Side-chain changes in a minibinder against methylated-DNA–protein-cysteine methyltransferase

The target is methylated-DNA–protein-cysteine methyltransferase, a repair protein that transfers alkyl groups from damaged DNA to one of its own cysteines. The binding site combines a strand and loop at the start of the chain, a second and longer loop, and nearby helical surface.

The target sequence is: MTIFTPLGPVAVEFRGNTILRLSLRAPGSTISQKKENPEETRLRADLARYFAGEKVSFSRYPVDLSSLPEFSRQVLLATRRISYGERWSYGELARRIGRPRAARAVGQALKRNPIAIVIPCHRVIGVNGDLRGFAGGLDLKKRLLALEAGCKPRK

The starting binder, a helical protein of 68 residues, is: DEEEDEEIINEAQAAAYRYLRKNGFSDDEIHRILRSLSSYYQKNGLSPKEYIRRVARVVERLVKKAKQ

Predicted structure:
Amino acid sequence: MTIFTPLGPVAVEFRGNTILRLSLRAPGSTISQKKENPEETRLRADLARYFAGEKVSFSRYPVDLSSLPEFSRQVLLATRRISYGERWSYGELARRIGRPRAARAVGQALKRNPIAIVIPCHRVIGVNGDLRGFAGGLDLKKRLLALEAGCKPRK
Amino acid sequence: DEEEDEEIINEAQAAAYRYLRKNGFSDDEIHRILRSLSSYYQKNGLSPKEYIRRVARVVERLVKKAKQ
Repeated sequence: MTIFTPLGPVAVEFRGNTILRLSLRAPGSTISQKKENPEETRLRADLARYFAGEKVSFSRYPVDLSSLPEFSRQVLLATRRISYGERWSYGELARRIGRPRAARAVGQALKRNPIAIVIPCHRVIGVNGDLRGFAGGLDLKKRLLALEAGCKPRK
Repeated sequence: DEEEDEEIINEAQAAAYRYLRKNGFSDDEIHRILRSLSSYYQKNGLSPKEYIRRVARVVERLVKKAKQ
């Protein structure tokens, strides 16, 4: 399924109600003829609000990371706990999963995140503000961070 | 070549999205418009250049009509 956004098309793959993949910079020239199920429609609405600069949580969406190595799964699940507008360091994420010396390996796992936005790997940066890597490219990571920083103040 | 063409199409779609939103179209309306344009491209075998021209023409027409 292709979802059009102000930053370009994204592709989402579901198995039932579970997200398998969310890819940024998706092919906008190829679309499915299948009708959206209710969870796909809800996700499209949530993404539209998110890209409009609204504070949206994606924690409600089930994800399937069972095809990933255990370490990668641990990293990505912990990444889901980073709230909108918050940023963690690679070292902090490594510490939270009980692997305090694995910051570089954390970065590699984040680069292979199959479910962008919903698993907010763009919120993980270097302690000096270094972005290092992102599945959709560093330009898109910068745009997502700027979007979240420009939102209305939280209450 | 094919990756370059896809990036050009993606940028045209992003620009069209932002333009339509700036001119008062809802996200649901914009999604339907861009989906229809992509379906037309796919079914008719347009070149990327032909697609981009069609996107621009359709979007301009819709915005002009909405201002009437």

On the target, the first segment runs from T2 to P9, the longer loop runs from R25 to Q33, and the helices contribute R44, A48, F51, A52 and R143. The binder meets these with its first and second helices. Every structure and binding outcome described here is computed, and none is measured. Each step changes the best design so far, called the incumbent, and is compared with it.

If I8Q is made, the binder is predicted to bind the target about equally well. Position 8 lies in the binder's first helix, and neither isoleucine nor glutamine makes a lasting contact there. The exchange of a hydrophobic side chain for a polar one probably goes unnoticed for that reason. The starting design remains the incumbent.

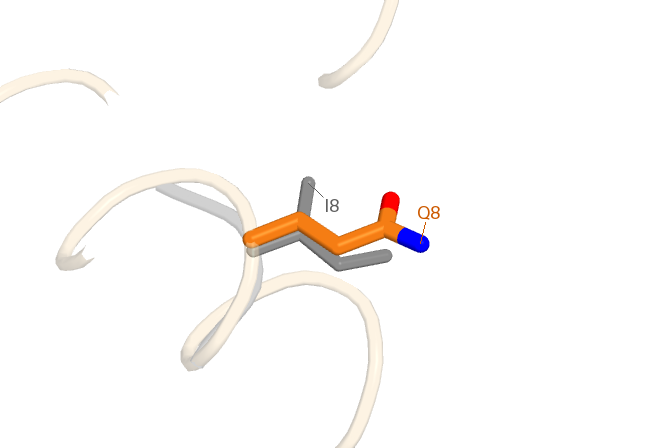
I8Q, with no target residue near enough to draw; in the close-ups the old side chain is gray, the new one orange and target residues blue. Only one of the repeated predictions is pictured each time, with dashes for its possible hydrogen bonds; the text goes by what most predictions agree on, which may be fewer bonds.

According to the structural model, E6D+I9Q+E11M+Q42S greatly decreases binding. Binder E6 originally rests against target P27 and hydrogen-bonds to S29 and the backbone of G28, whereas the shorter aspartate only grazes the loop. Serine at binder position 42 loses the glutamine's bond to the backbone of target I31. Position 9 gives up a faint touch on target S29, and position 11 stays clear of the target. Binder N10 and Q13 also lose their bonds to G28. A loosened hold on the longer loop is a plausible cause, though no single change can be blamed, and the set is discarded.

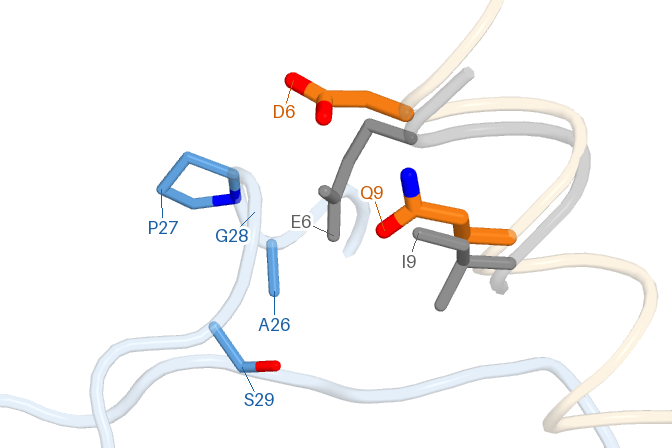
E6D and I9Q beside target A26, P27, G28 and S29.

The next change is R18D, and predicted binding worsens sharply. From the first helix, binder R18 lies against target P6 and donates a hydrogen bond to its backbone. Aspartate is too short to offer the same packing and has no side-chain donor, and it makes no persistent contact. The loss of this hold on P6 probably explains the result. A salt bridge appears between binder E7 and target R25 without making up the deficit, and R18 is kept.

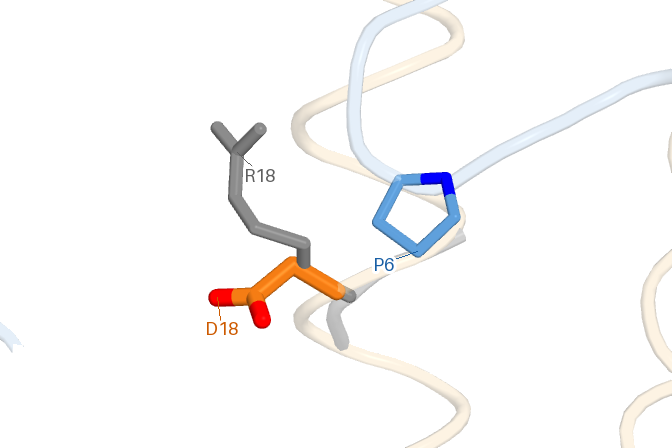
R18D next to target P6.

H31N in the binder leaves predicted binding much as it is. The histidine, in the second helix, leans on target R44. Asparagine instead lies against target F4 and hydrogen-bonds to its backbone, a natural use of a small amide beside a strand. Meanwhile, the bonds from binder N10 to target G28 and from binder R35 to target S32 disappear. Gains and losses may roughly cancel, and the change is not adopted.

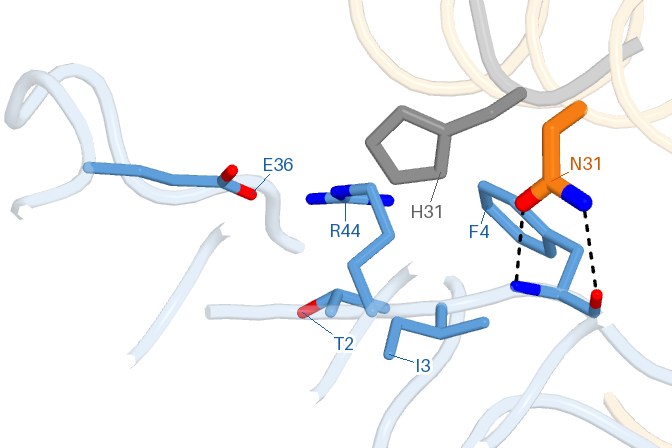
H31N among target T2, I3, F4, E36 and R44.

The Q13H variant is predicted to bind the target worse. Binder Q13 reaches from the first helix to both segments of the site, packing against target F4 and G28 and hydrogen-bonding to the G28 backbone. Histidine preserves the packing but not the bond, and binder S38 loses its packing against target I31. The rigid ring seems unable to place a polar group where the flexible glutamine can, so Q13 stays.

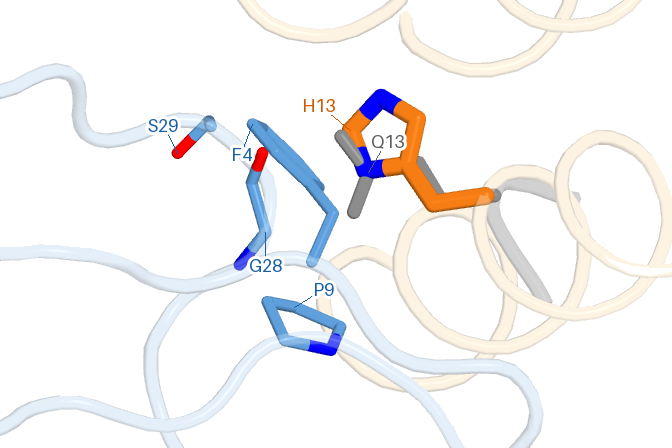
Q13H with target F4, P9, G28 and S29.

Carrying L34F, the binder is expected to attach far less firmly. Binder L34, in the second helix, packs against target F4, and the phenylalanine does the same. Binder R18 now sits near the like charge of target R143, but the contacts offer no clear account of so large a loss. One possibility is that the space beside F4 fits a leucine and is crowded by an aromatic ring. The incumbent is unchanged.

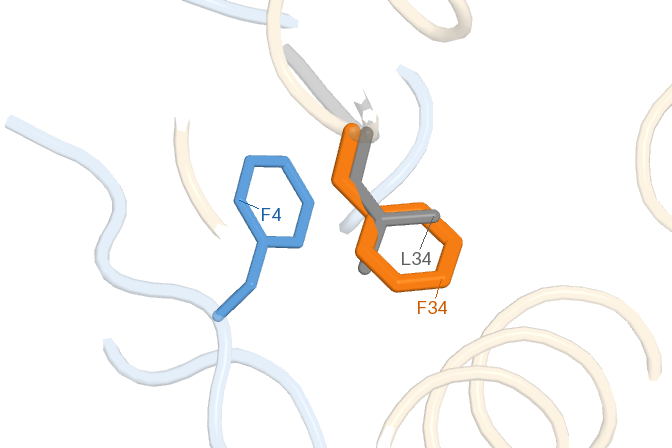
L34F against target F4.

If N10Q+R18Y+D28I+L34F is made, the binder is predicted to bind far worse. No reliable arrangement of the complex emerges, so the new contacts are unknown. In the incumbent, binder N10 bonds to the backbone of target A26 and G28, R18 holds target P6, D28 forms a salt bridge with target R44, and L34 meets target F4. Isoleucine cannot supply that salt bridge, and L34F is already unfavorable alone, but the individual contributions cannot be separated. None of the changes is retained.

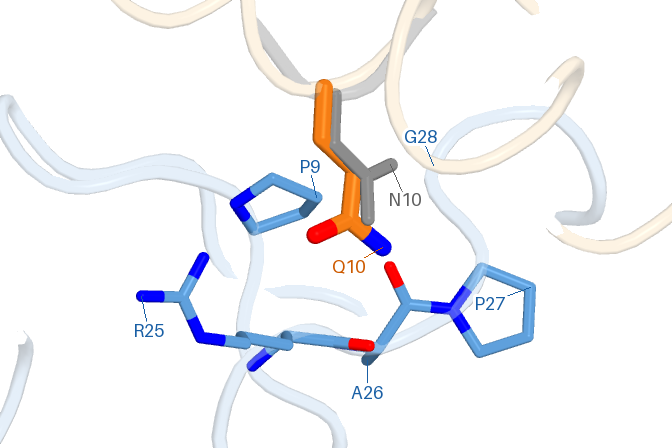
N10Q, with the variant laid onto the earlier design's pose, near target P9, R25, A26, P27 and G28.

In the structural model, Y17F decreases binding by a large margin. Binder Y17 extends from the first helix across target F4, T5 and P6, and phenylalanine covers the same residues. Only the hydroxyl group is removed, yet the tyrosine shows no hydrogen bond to the target that would explain its value. The hydroxyl may help to position the ring or suit a partly exposed edge of the interface, although this is conjecture. Tyrosine is kept.

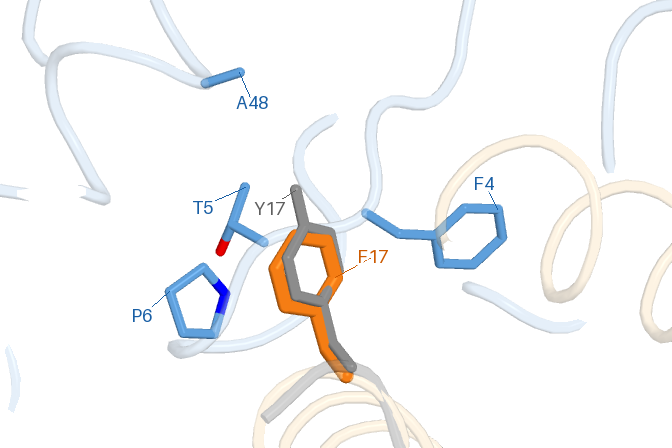
Y17F with target F4, T5, P6 and A48.

With S39A, predicted binding holds. Binder S39, in the second helix, only brushes target I31 and Q33, and alanine keeps a similarly light touch on I31. The serine hydroxyl appears to contribute little at this margin of the interface. The starting design continues as the incumbent.

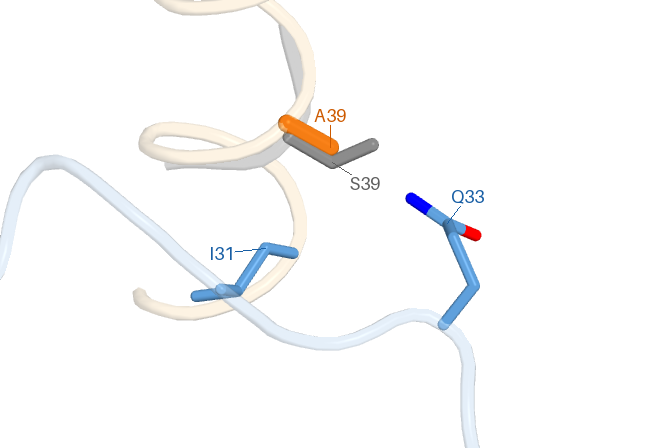
S39A near target I31 and Q33.

Q13F in the binder weakens predicted binding. Phenylalanine still packs against target F4, but it loses both the packing and the backbone hydrogen bond at G28, and binder E6 no longer bonds to target S29. Histidine and phenylalanine thus share a missing bond to G28 and a poorer outcome. This suggests that position 13 needs a polar link to the loop, for which aromatic contact with F4 is no substitute. The change is dropped.

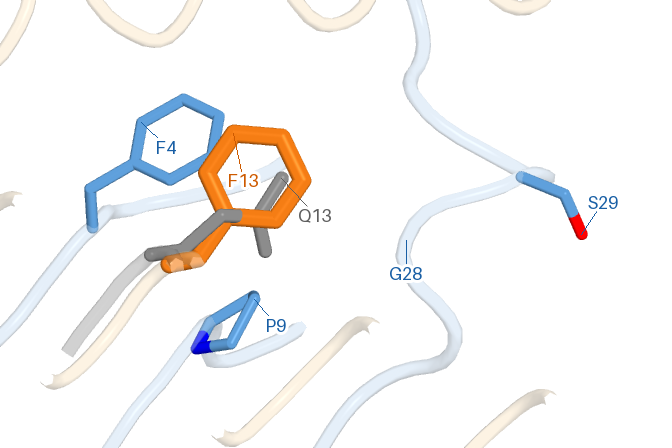
Q13F with target F4, P9, G28 and S29.

The I9A+N10D+Y17R+R35L variant is predicted to bind far worse, and its position on the target cannot be modelled with confidence. The set removes the binder's aromatic cover over target F4, T5 and P6, along with a light touch from I9 on target S29. It also takes away the donor groups with which binder N10 and R35 engage the backbone of the longer loop. Given the result for Y17F, replacing the tyrosine is a reasonable suspect, but this step does not isolate it. The incumbent stands.

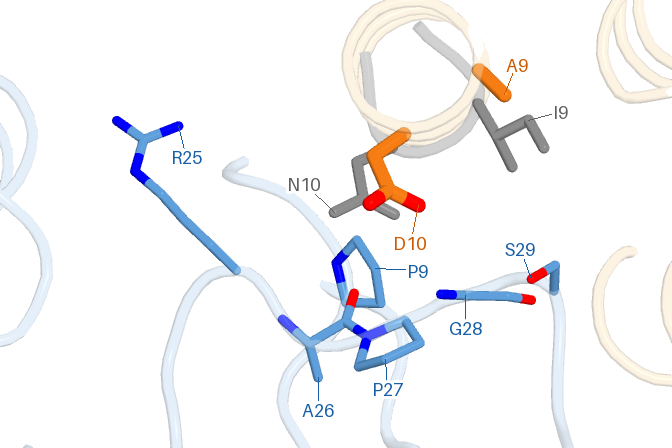
N10D and I9A, with the variant laid onto the earlier design's pose, near target P9, R25, A26, P27, G28 and S29.

Carrying R35Q, the binder is expected to attach with about equal firmness. Binder R35, in the second helix, lies along target I31 and hydrogen-bonds to the backbone of S32, while glutamine merely skims F4 and I31. These arginine contacts seem dispensable, perhaps because an exposed, flexible side chain gains little by trading water for a protein partner. With no advantage to the change, R35 remains.

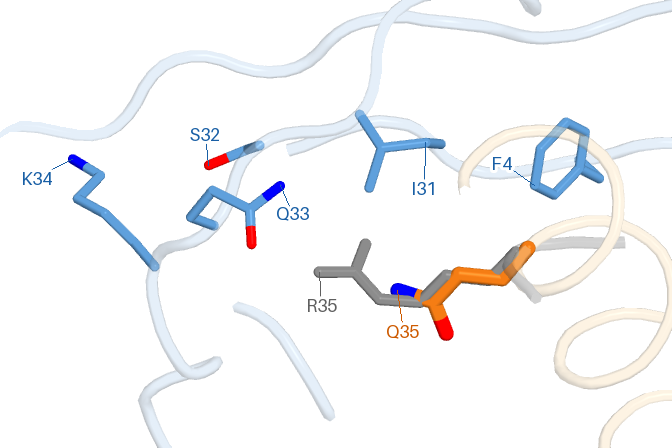
R35Q among target F4, I31, S32, Q33 and K34.

If N10R is made, the binder is predicted to bind the target better. The asparagine, in the first helix, packs against target P9 and bonds to the backbone of A26 and G28. Arginine gives up those bonds, keeps the P9 contact and extends its long side chain along target R25, despite their shared positive charge. Binder I9 now packs against target G28, and binder E7 forms a salt bridge with R25 that may soften the repulsion.

That salt bridge also appears in several poorer variants, including R18D and Y17F, so it is unlikely to explain the gain alone. The added packing is the more plausible source. The approach of binder R18 to target R143 recurs here too, and so does not by itself mark a poorer design. N10R is carried forward, and this variant becomes the incumbent.

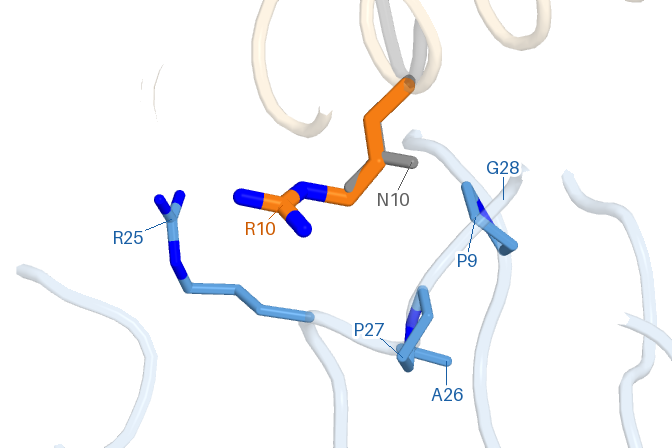
N10R with target P9, R25, A26, P27 and G28.

According to the structural model, A14D greatly decreases binding relative to the new incumbent. Binder A14 sits in the first helix directly against target L7. The aspartate variant yields no dependable model of the complex, so its contacts cannot be read. A larger, charged side chain at this close hydrophobic contact would probably crowd the leucine and be stripped of water without finding a partner. Alanine is retained.

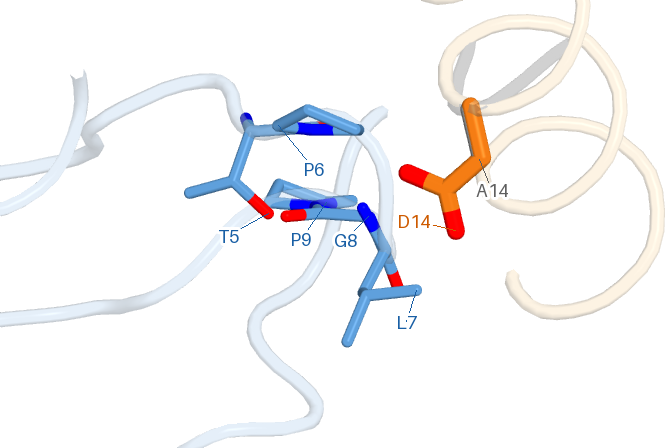
A14D, with the variant laid onto the earlier design's pose, near target T5, P6, L7, G8 and P9.

H31N is next examined in the presence of R10, and predicted binding holds. In this incumbent, binder H31 packs against both F4 and R44 of the target. Asparagine again leaves R44, keeps to F4 and bonds to its backbone, while binder R35 again loses its bond to target S32. The same exchange in both backgrounds suggests that the two side chains serve about equally well. The incumbent keeps its histidine.

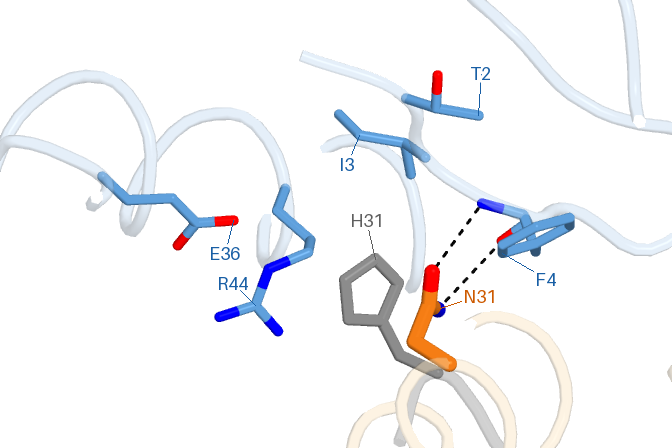
H31N among target T2, I3, F4, E36 and R44.

S39R in the binder leaves predicted binding essentially as it is. Arginine packs against target I31, where serine only brushes I31 and Q33, but the extra contact brings no clear benefit. Together with S39A, this points to a peripheral position that accepts small and large side chains alike. The change is not carried forward.

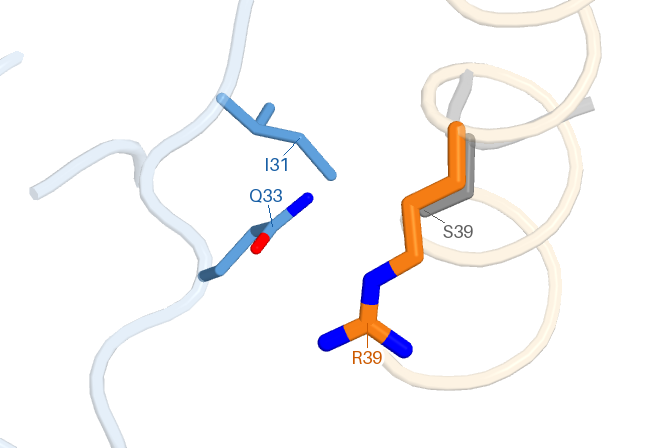
S39R near target I31 and Q33.

The E2R+D27S+H31N+V59T variant is predicted to bind the target better. Binder positions 2 and 59, in the first and third helices, have no lasting contact with the target before or after. In the second helix, serine at position 27 only grazes target A48, against which the aspartate packs, and N31 again bonds to the backbone of target F4 and leaves R44. Binder R21 gains packing against target P6, and binder R35 moves its backbone bond from target S32 to T2.

The binder therefore appears to settle more fully onto the target's first segment. E2R and D27S also make it less negative, which could alter its local structure or its longer-range electrostatics. H31N alone is neutral and the other changes are not tried separately, so the credit belongs to the combination. The whole set is adopted.

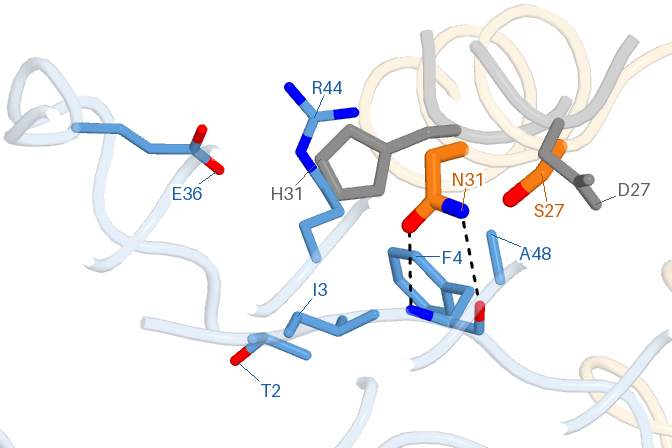
H31N and D27S with target T2, I3, F4, E36, R44 and A48.

The best design overall is the starting binder with E2R+N10R+D27S+H31N+V59T. It is predicted to bind far better than the start, and its interface is modelled with confidence.

Its sequence is: DREEDEEIIREAQAAAYRYLRKNGFSSDEINRILRSLSSYYQKNGLSPKEYIRRVARVTERLVKKAKQ

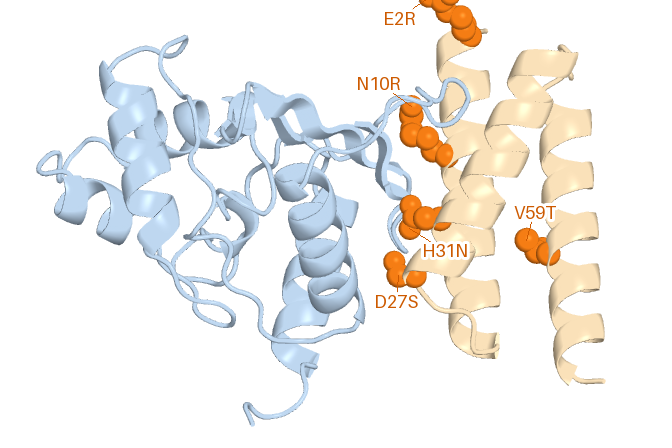
The final complex, with the target pale blue, the binder pale orange and the side chains that differ from the start as orange spheres.

The predictions favor a binder that fits closely around target F4 to P9 while holding the backbone of the longer loop. On the first segment, they favor tyrosine at binder position 17 across F4, T5 and P6, a small nonpolar residue at 14 against L7, a long hydrogen-bond donor such as arginine at 18 against P6, and leucine at 34 beside F4. Toward the longer loop, they favor glutamine at 13 for the G28 backbone and arginine at 10 along P9 and R25. Binder E6, S38, Y41 and Q42 also line that loop, and binder D28 pairs with target R44, although none of these is changed in isolation.

The substitutions to avoid, on these predictions, are aspartate at binder positions 14 and 18, aromatic rings at 13 and 34, and even the removal of the hydroxyl at 17. Positions 8, 31, 35 and 39 tolerate the single changes tried. The predictions thus favor preserving the shape and polarity of the residues that meet F4, P6, L7 and G28, and seeking further gains around them.